# Recognition of an MmcQ-like protein by a minibinder

The target was an MmcQ-like protein from Bacteroidota.

Target sequence: MYIERLREYCLSLPHVLESFPFDETTLVFKVGGKIFALIGLEHSPGYICLKCDPDEAIRLREHYSAVEAAYHMNKTHWNGITLGRDMPLEEVKRWVKHSYDLVYSRLSKQARQALIDNTTTQ

Starting binder sequence: MRRRRRRISRRDRYAFFRAMFKGDEREFRRALRRYLRRARRYGAYTEELVEALVDLFEDFTEEEIERLLRQ

Predicted starting complex, target first:
């Protein structure tokens, strides 16, 4: 339910590809070959991992019981969000967009242009 | 005997995924090593997997991933 709506939202963003690089149950979304979201299909309740600005990630964890840290990841903190708790789905989508924007903005201008050139014929 | 798609077990996948979000580095590295060994054994150790790991974990290079497999 929430997972399917989040999957649809991720795929609605420009140039997004989904795949299962780790296993058959960890759904990964990429833009420009870089991961911006992971969904654990085995989780109950639903669970999505997103990149977040480090300061915002701390604030979210303080504000929402649904949000927890992923400390083994890079300098841009990954948050895990448990779905159906205290963060509404529409806000989860905003943090999906935030993660996408962080990843997209770090692509080179040439890499972004290559994405546009390769997929605009759709 | 029927040859099927080789798969990393649900338990191993779940253990790795969960360990990614815990603060215990020793448990994380143990789970990652186990996951990588299973991926290699079952033919799931692909360039896509390595790229995903390097992308997710800023402190890892391809060489460091190979080092974990040797342990």
């Amino acid at each position: 339910m929430y997972i399917e709506r989040l999957r649809e939202y991720c795929l609605s963003l420009p140039h997004v590809l989904e795949s299962f690089p780790f296993d058959e149950t960890t759904l990964v979304f990429k833009v420009g070959g870089k991961i911006f979201a992971l969904i654990g299909l085995e989780h109950s309740p639903g669970y999505i991992c997103l990149k977040c600005d480090p300061d915002e990630a701390i604030r979210l964890r303080e504000h929402y019981s649904a949000v927890e840290a992923a400390y083994h990841m890079n300098k841009t903190h990954w948050n895990g969000i448990t779905l159906g708790r205290d963060m509404p789905l529409e806000e989860v989508k905003r943090w999906v967009k935030h993660s996408y924007d962080l990843v997209y903005s770090r692509l080179s201008k040439q890499a972004r242009q290559a994405l546009i050139d390769n997929t605009t014929t759709q | 005997m029927r040859r099927r798609r080789r798969r990393i077990s649900r338990r191993d996948r779940y253990a790795f995924f969960r360990a990614m979000f815990k603060g215990d580095e020793r448990e994380f590295r143990r789970a990652l090593r186990r996951y990588l060994r299973r991926a290699r054994r079952y033919g799931a150790y692909t360039e896509e997997l390595v790229e995903a790991l390097v992308d997710l974990f800023e402190d890892f290079t391809e060489e460091e991933i190979e080092r974990l497999l040797r342990q």

Every structure and effect reported here was predicted by computation rather than measured.

## Around the target's Phe22 and Tyr47

Against the starting design, the first parent, Phe21Met/Tyr35Arg/Leu53Gly was predicted to make a poorer binder. In the parent's first helix, Phe21 lay against the target's Tyr47, Cys49, Ala70 and Met73. Binder Tyr35 and Leu53 both touched target Phe22, and the tyrosine also hydrogen-bonded to its backbone. The candidate could not be placed reliably, so a loss of hydrophobic contact was only a plausible cause.

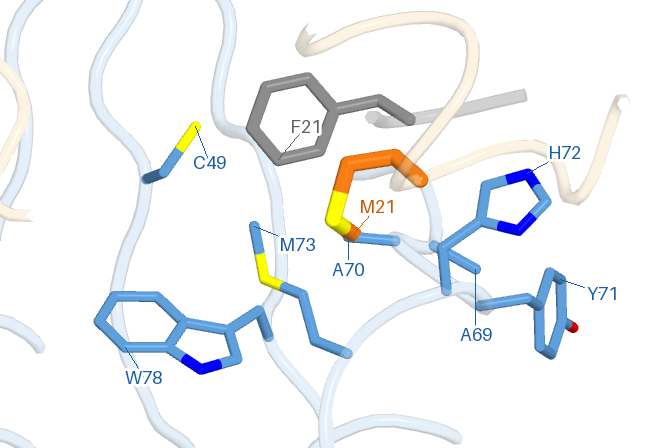
Phe21Met, overlaid on the parent's pose near target Cys49, Ala70 and Met73, with the old side chain gray, the new one orange and target residues blue. Only one of the repeated predictions is pictured each time, with dashes for its possible hydrogen bonds; the description keeps to bonds found in a majority of the models.

The model suggested that Leu53Tyr/Glu58Ile left affinity lower than before. Binder Leu53, in the third helix, had met target Phe22, while Glu58 in the following loop had rested on target Asn74. Tyrosine may have been too bulky, but no dependable binding geometry emerged to test that idea.

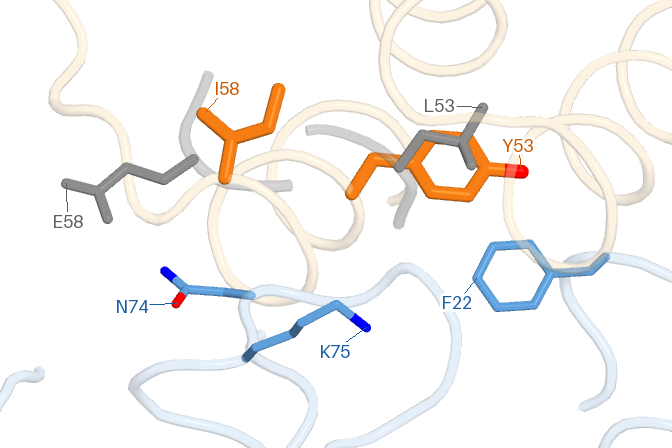
Leu53Tyr and Glu58Ile with target Phe22, Asn74 and Lys75.

When Phe21Tyr/Leu53Val was introduced, the computed verdict for binding was improvement, and the candidate became the parent. Binder Tyr21 kept contact with target Tyr47 and Ala70 but left Cys49 and Met73, and the shorter Val53 only grazed target Phe22. These diminished contacts did not explain the gain.

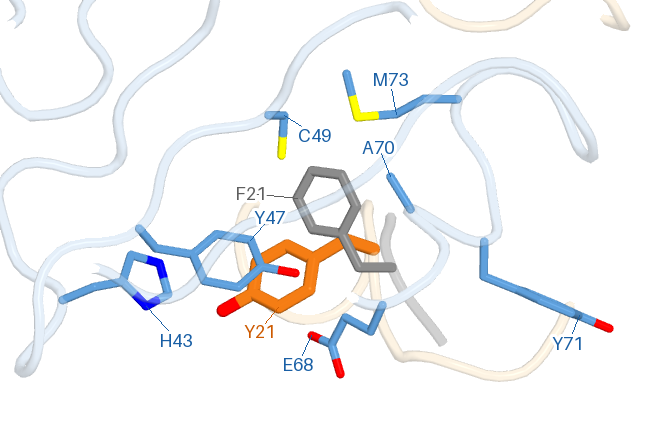
Phe21Tyr among target Tyr47, Cys49, Ala70 and Met73.

## Along the binder's first and third helices

The predicted consequence of Phe17Leu/Glu48Trp was greatly weakened binding. In the parent, Phe17 of the first helix covered target Thr26, Gly40 and His43, while Glu48 of the third hydrogen-bonded to target Ser19 and leaned on the nearby Pro21. The candidate's placement was uncertain, and losing either the aromatic ring or the carboxylate could have been responsible.

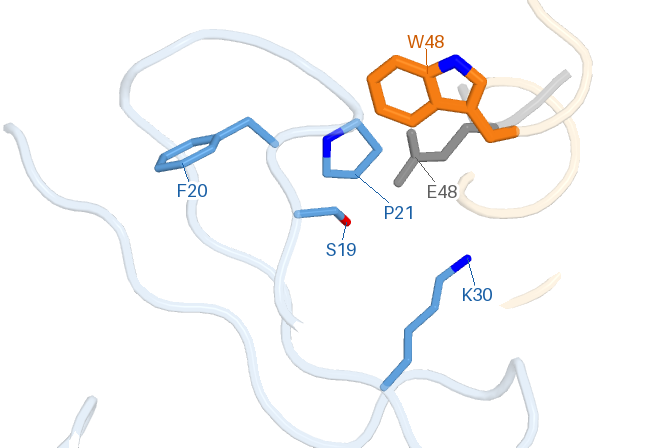
Glu48Trp beside target Ser19, Pro21 and Lys30.

Modelling Glu25Thr/Glu48Trp/Leu56Ile suggested much poorer binding, with no trustworthy arrangement of the complex. Binder Glu25 had merely brushed target His72, but Leu56 had nestled among target Phe22, Ile35, Leu38, Met73 and Trp78. A β-branched isoleucine might have fitted that hydrophobic patch badly, although the recurring Glu48Trp was equally suspect.

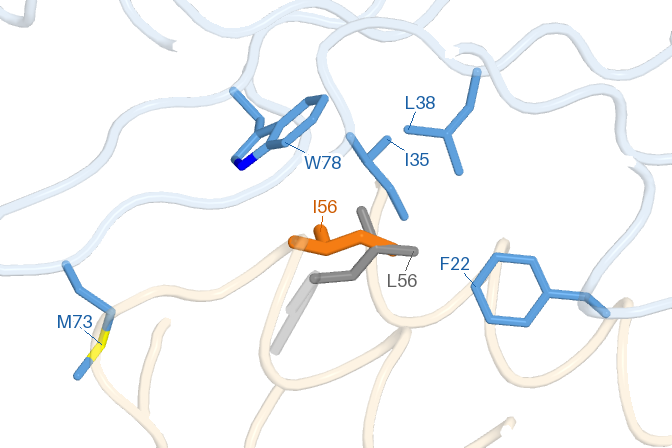
Leu56Ile among target Phe22, Ile35, Leu38, Met73 and Trp78.

Against the parent, Tyr21Arg/Asp55Glu/Glu58Pro was predicted to make a better binder, and all three mutations were carried forward. Binder Arg21 gave up target Ala70 but stayed against Tyr47, adding a hydrogen bond to target His43 and a salt bridge to Glu68. Binder Phe17 now reached target Tyr47 too. Like their predecessors, binder Glu55 contacted target Lys34 and Ile35, and Pro58 touched target Asn74. Arginine, with its nonpolar stem and charged tip, was therefore the likeliest contributor, though it was not tested alone.

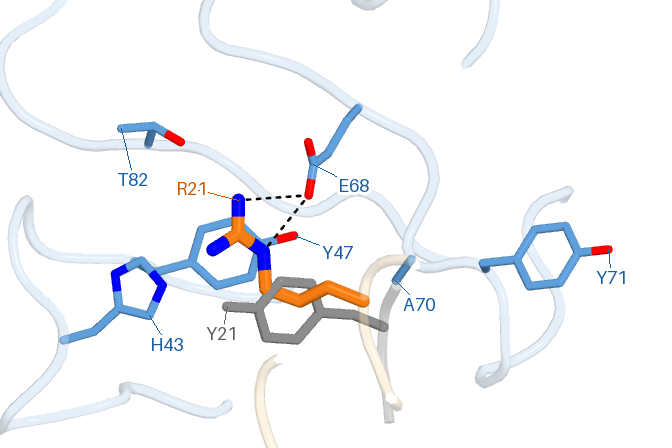
Tyr21Arg with target His43, Tyr47, Glu68 and Ala70.

The model suggested that Phe28Tyr/Glu48His left affinity far lower than before. The binder's Phe28, in the second helix, had rested on target His72, and its Glu48 had bonded to target Ser19. As with the earlier candidates lacking Glu48, no convincing pose was found. This hinted that the glutamate mattered, although another mutation had always accompanied its loss.

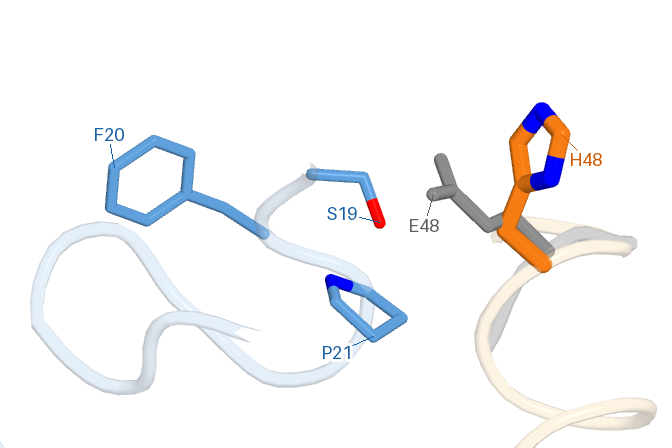
Glu48His beside target Ser19, Phe20 and Pro21.

## The target's His43 and His72 loops

When Arg13Tyr/Phe28Ser/Phe57Leu was introduced, the computed verdict was severe impairment. Binder Arg13 had touched target Asp23 and formed a salt bridge with Glu42, which tyrosine could not reproduce. Both phenylalanines had lain against target His72, with Phe57 also meeting target Met73. Removing a charge and two rings probably cost these interactions, but the new complex was too uncertain to interpret.

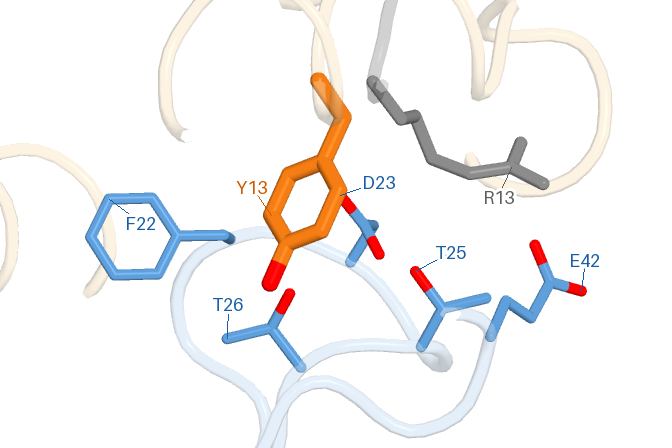
Arg13Tyr, overlaid on the parent's pose near target Asp23, Thr25 and Glu42.

The predicted consequence of Asp24Thr was strengthened binding, and the mutation was kept. Asp24, in the loop after the binder's first helix, had scarcely reached target His72, whereas Thr24 hydrogen-bonded to it. Because that bond came from the binder's backbone, threonine may have acted by adjusting the shape of the loop.

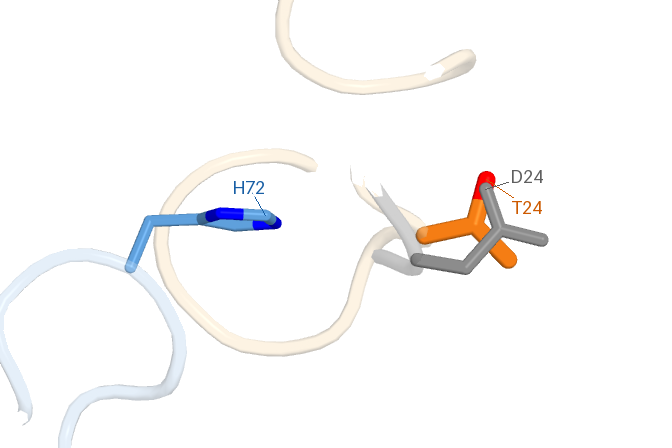
Asp24Thr next to target His72.

Modelling Phe17Trp/Glu25Pro/Arg67Glu suggested better binding, and this candidate became the parent. Binder Trp17 retained the contacts with target Leu38, Gly40, His43 and Tyr47, extended to Ile39 and hydrogen-bonded to Thr26. A broad indole bearing a hydrogen-bond donor seemed well suited to this partly polar surface, though its effect was not isolated. Binder position 25 still only skimmed target His72, and position 67 made no lasting contact. Elsewhere, binder Val53 settled against target Phe22, while binder Met20 lost a backbone hydrogen bond to target His72.

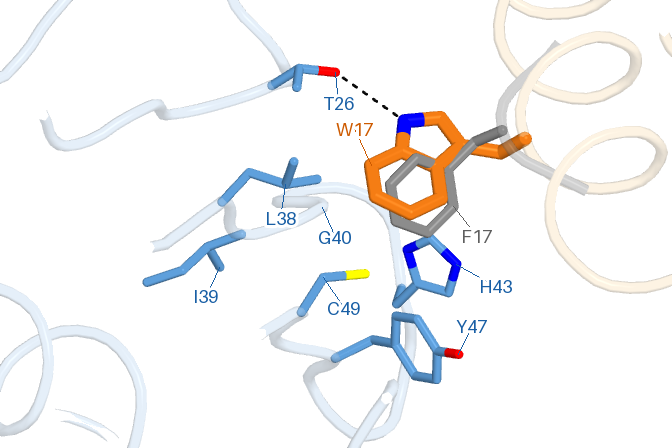
Phe17Trp among target Thr26, Leu38, Ile39, Gly40, His43 and Tyr47.

Against the parent, Phe57His was predicted to make a far poorer binder. From its loop, binder Phe57 had spanned target Phe22, His72 and Met73. Histidine retained only His72, gaining a hydrogen bond to its backbone. The binder also lost the hydrogen bonds from Trp17 to target Thr26 and from Ala19 to target His72, along with the packing of Val53 on target Phe22. The new polar bond apparently could not replace a hydrophobic ring bridging two target loops.

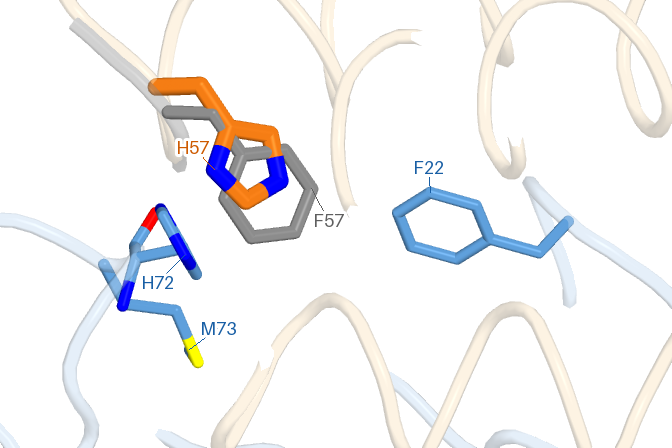
Phe57His with target Phe22, His72 and Met73.

## The target's Phe22 loop and adjoining strands

The model suggested that Tyr35Gln left affinity much lower than before. Binder Tyr35, in the second helix, had lain against target Phe22 and hydrogen-bonded to both its backbone and target Asp23. Glutamine preserved only the Asp23 bond, and the salt bridge from binder Arg7 to target Glu24 disappeared. The site seemed to need tyrosine's ring and reach as well as its polarity.

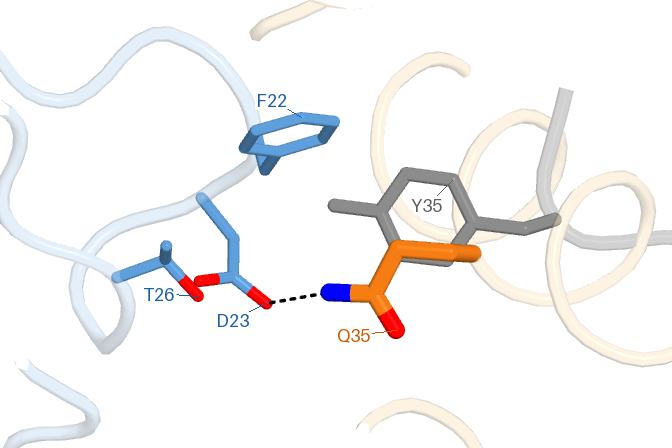
Tyr35Gln near target Phe22, Asp23 and Thr26.

When Trp17Asn/Arg21Val/Asp59Gln was introduced, the computed verdict was marked impairment. The binder's small Asn17 made only glancing contact with target Thr25, Thr26 and His43. Its Val21 still met target Tyr47 but lost His43 and Glu68. Binder Gln59 gained a hydrogen bond to the backbone of target His72, apparently too little to offset the two shortened side chains.

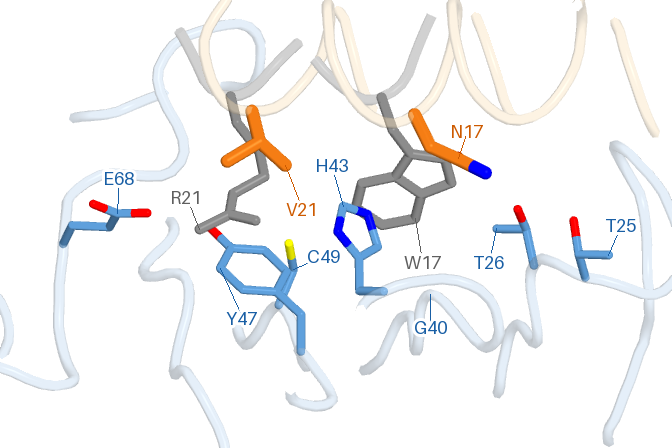
Trp17Asn and Arg21Val with target Thr26, His43, Tyr47 and Glu68.

The predicted consequence of Arg18Glu/Tyr45Phe/Leu69Val was weakened binding. None of these binder positions had made sustained contact with the target, and afterwards only Glu18 came close, brushing target His43. Binder Trp17 lost contact with target Leu38, hinting at an indirect shift, but the contacts offered no clear explanation.

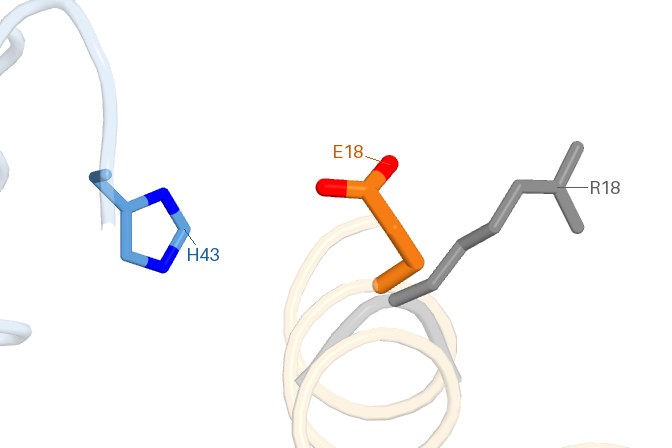
Arg18Glu beside target His43.

Modelling Trp17Phe/Arg21Phe/Tyr35Phe suggested far poorer binding. Binder Phe17 rested only on target Thr26. Binder Phe21 spread across target Tyr47, Cys49, Ala70 and their neighbours, but lacked arginine's hydrogen bond and salt bridge. Binder Phe35 stayed against target Phe22 without tyrosine's hydrogen bonds, while the binder's Val53 and Phe57 slipped off that residue. New contacts from binder Arg13 and Tyr14 did not compensate, suggesting that aromatic surface alone was insufficient at the mutated sites.

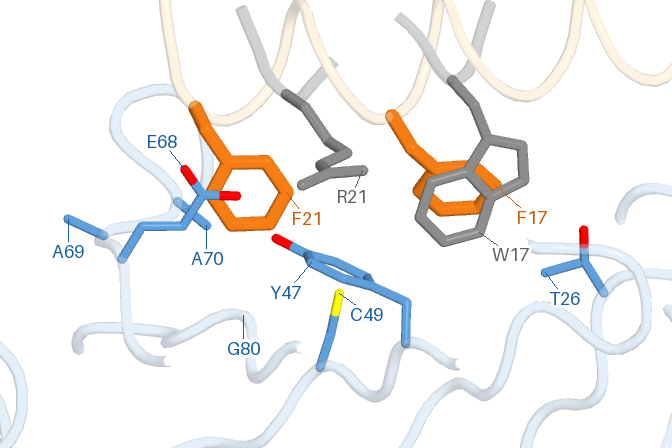
Trp17Phe and Arg21Phe with target Thr26, Tyr47, Cys49, Glu68 and Ala70.

Against the parent, Leu49Phe was predicted to make a much poorer binder. Leu49, in the binder's third helix, had touched target Pro21 and Phe22, whereas phenylalanine met only the latter. Target Phe22 also lost its packing with binder Phe16 and Phe57 and its hydrogen bond from binder Tyr35. The larger side chain probably disturbed a closely fitted cluster.

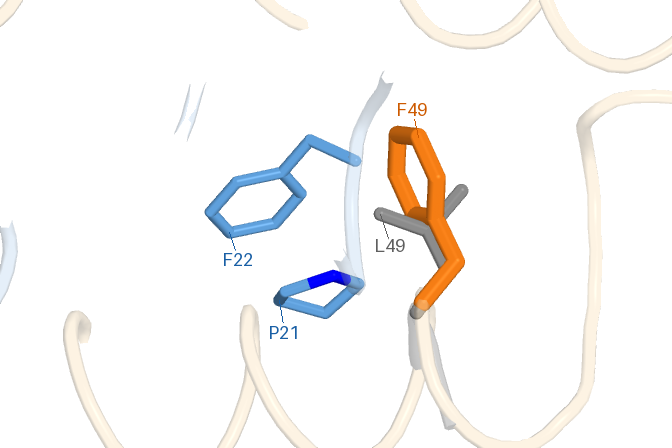
Leu49Phe beside target Pro21 and Phe22.

## The interface as a whole

The best design was the candidate that introduced Phe17Trp/Glu25Pro/Arg67Glu. Relative to the start, it also carried Phe21Arg/Asp24Thr/Leu53Val/Asp55Glu/Glu58Pro. It was predicted to bind far better than the starting design, and its interface was modelled with confidence.

Final binder sequence: MRRRRRRISRRDRYAFWRAMRKGTPREFRRALRRYLRRARRYGAYTEELVEAVVELFPDFTEEEIEELLRQ

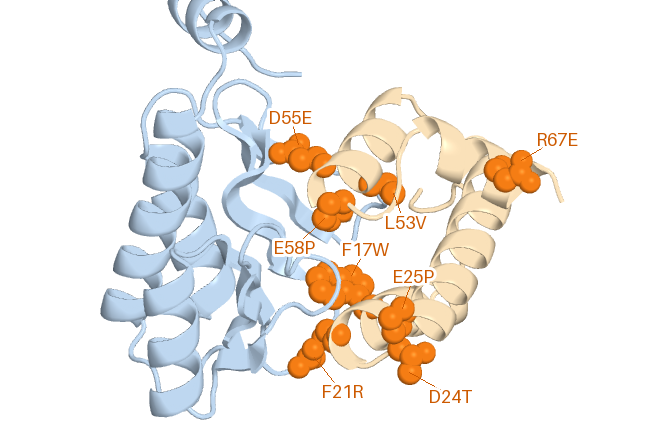
The final complex, with the target pale blue, the binder pale orange and side chains that differ from the start shown as orange spheres.

The predictions favored a snug hydrophobic enclosure for target Phe22, built from binder Phe16, Tyr35, Leu49, Ala52, Val53, Leu56 and Phe57. Single mutations gave the firmest guidance, supporting tyrosine over glutamine at binder position 35, leucine over phenylalanine at 49, phenylalanine over histidine at 57, and threonine over aspartate at 24, near target His72.

Combined mutations pointed, less directly, to binder side chains that both packed and made polar bonds: Trp17 toward target Thr26, Arg21 toward target His43 and Glu68, and Glu48 toward target Ser19. The predictions disfavored shortening these side chains, removing their polar groups, crowding target Phe22, or trading a well-placed hydrophobic ring for a new hydrogen bond.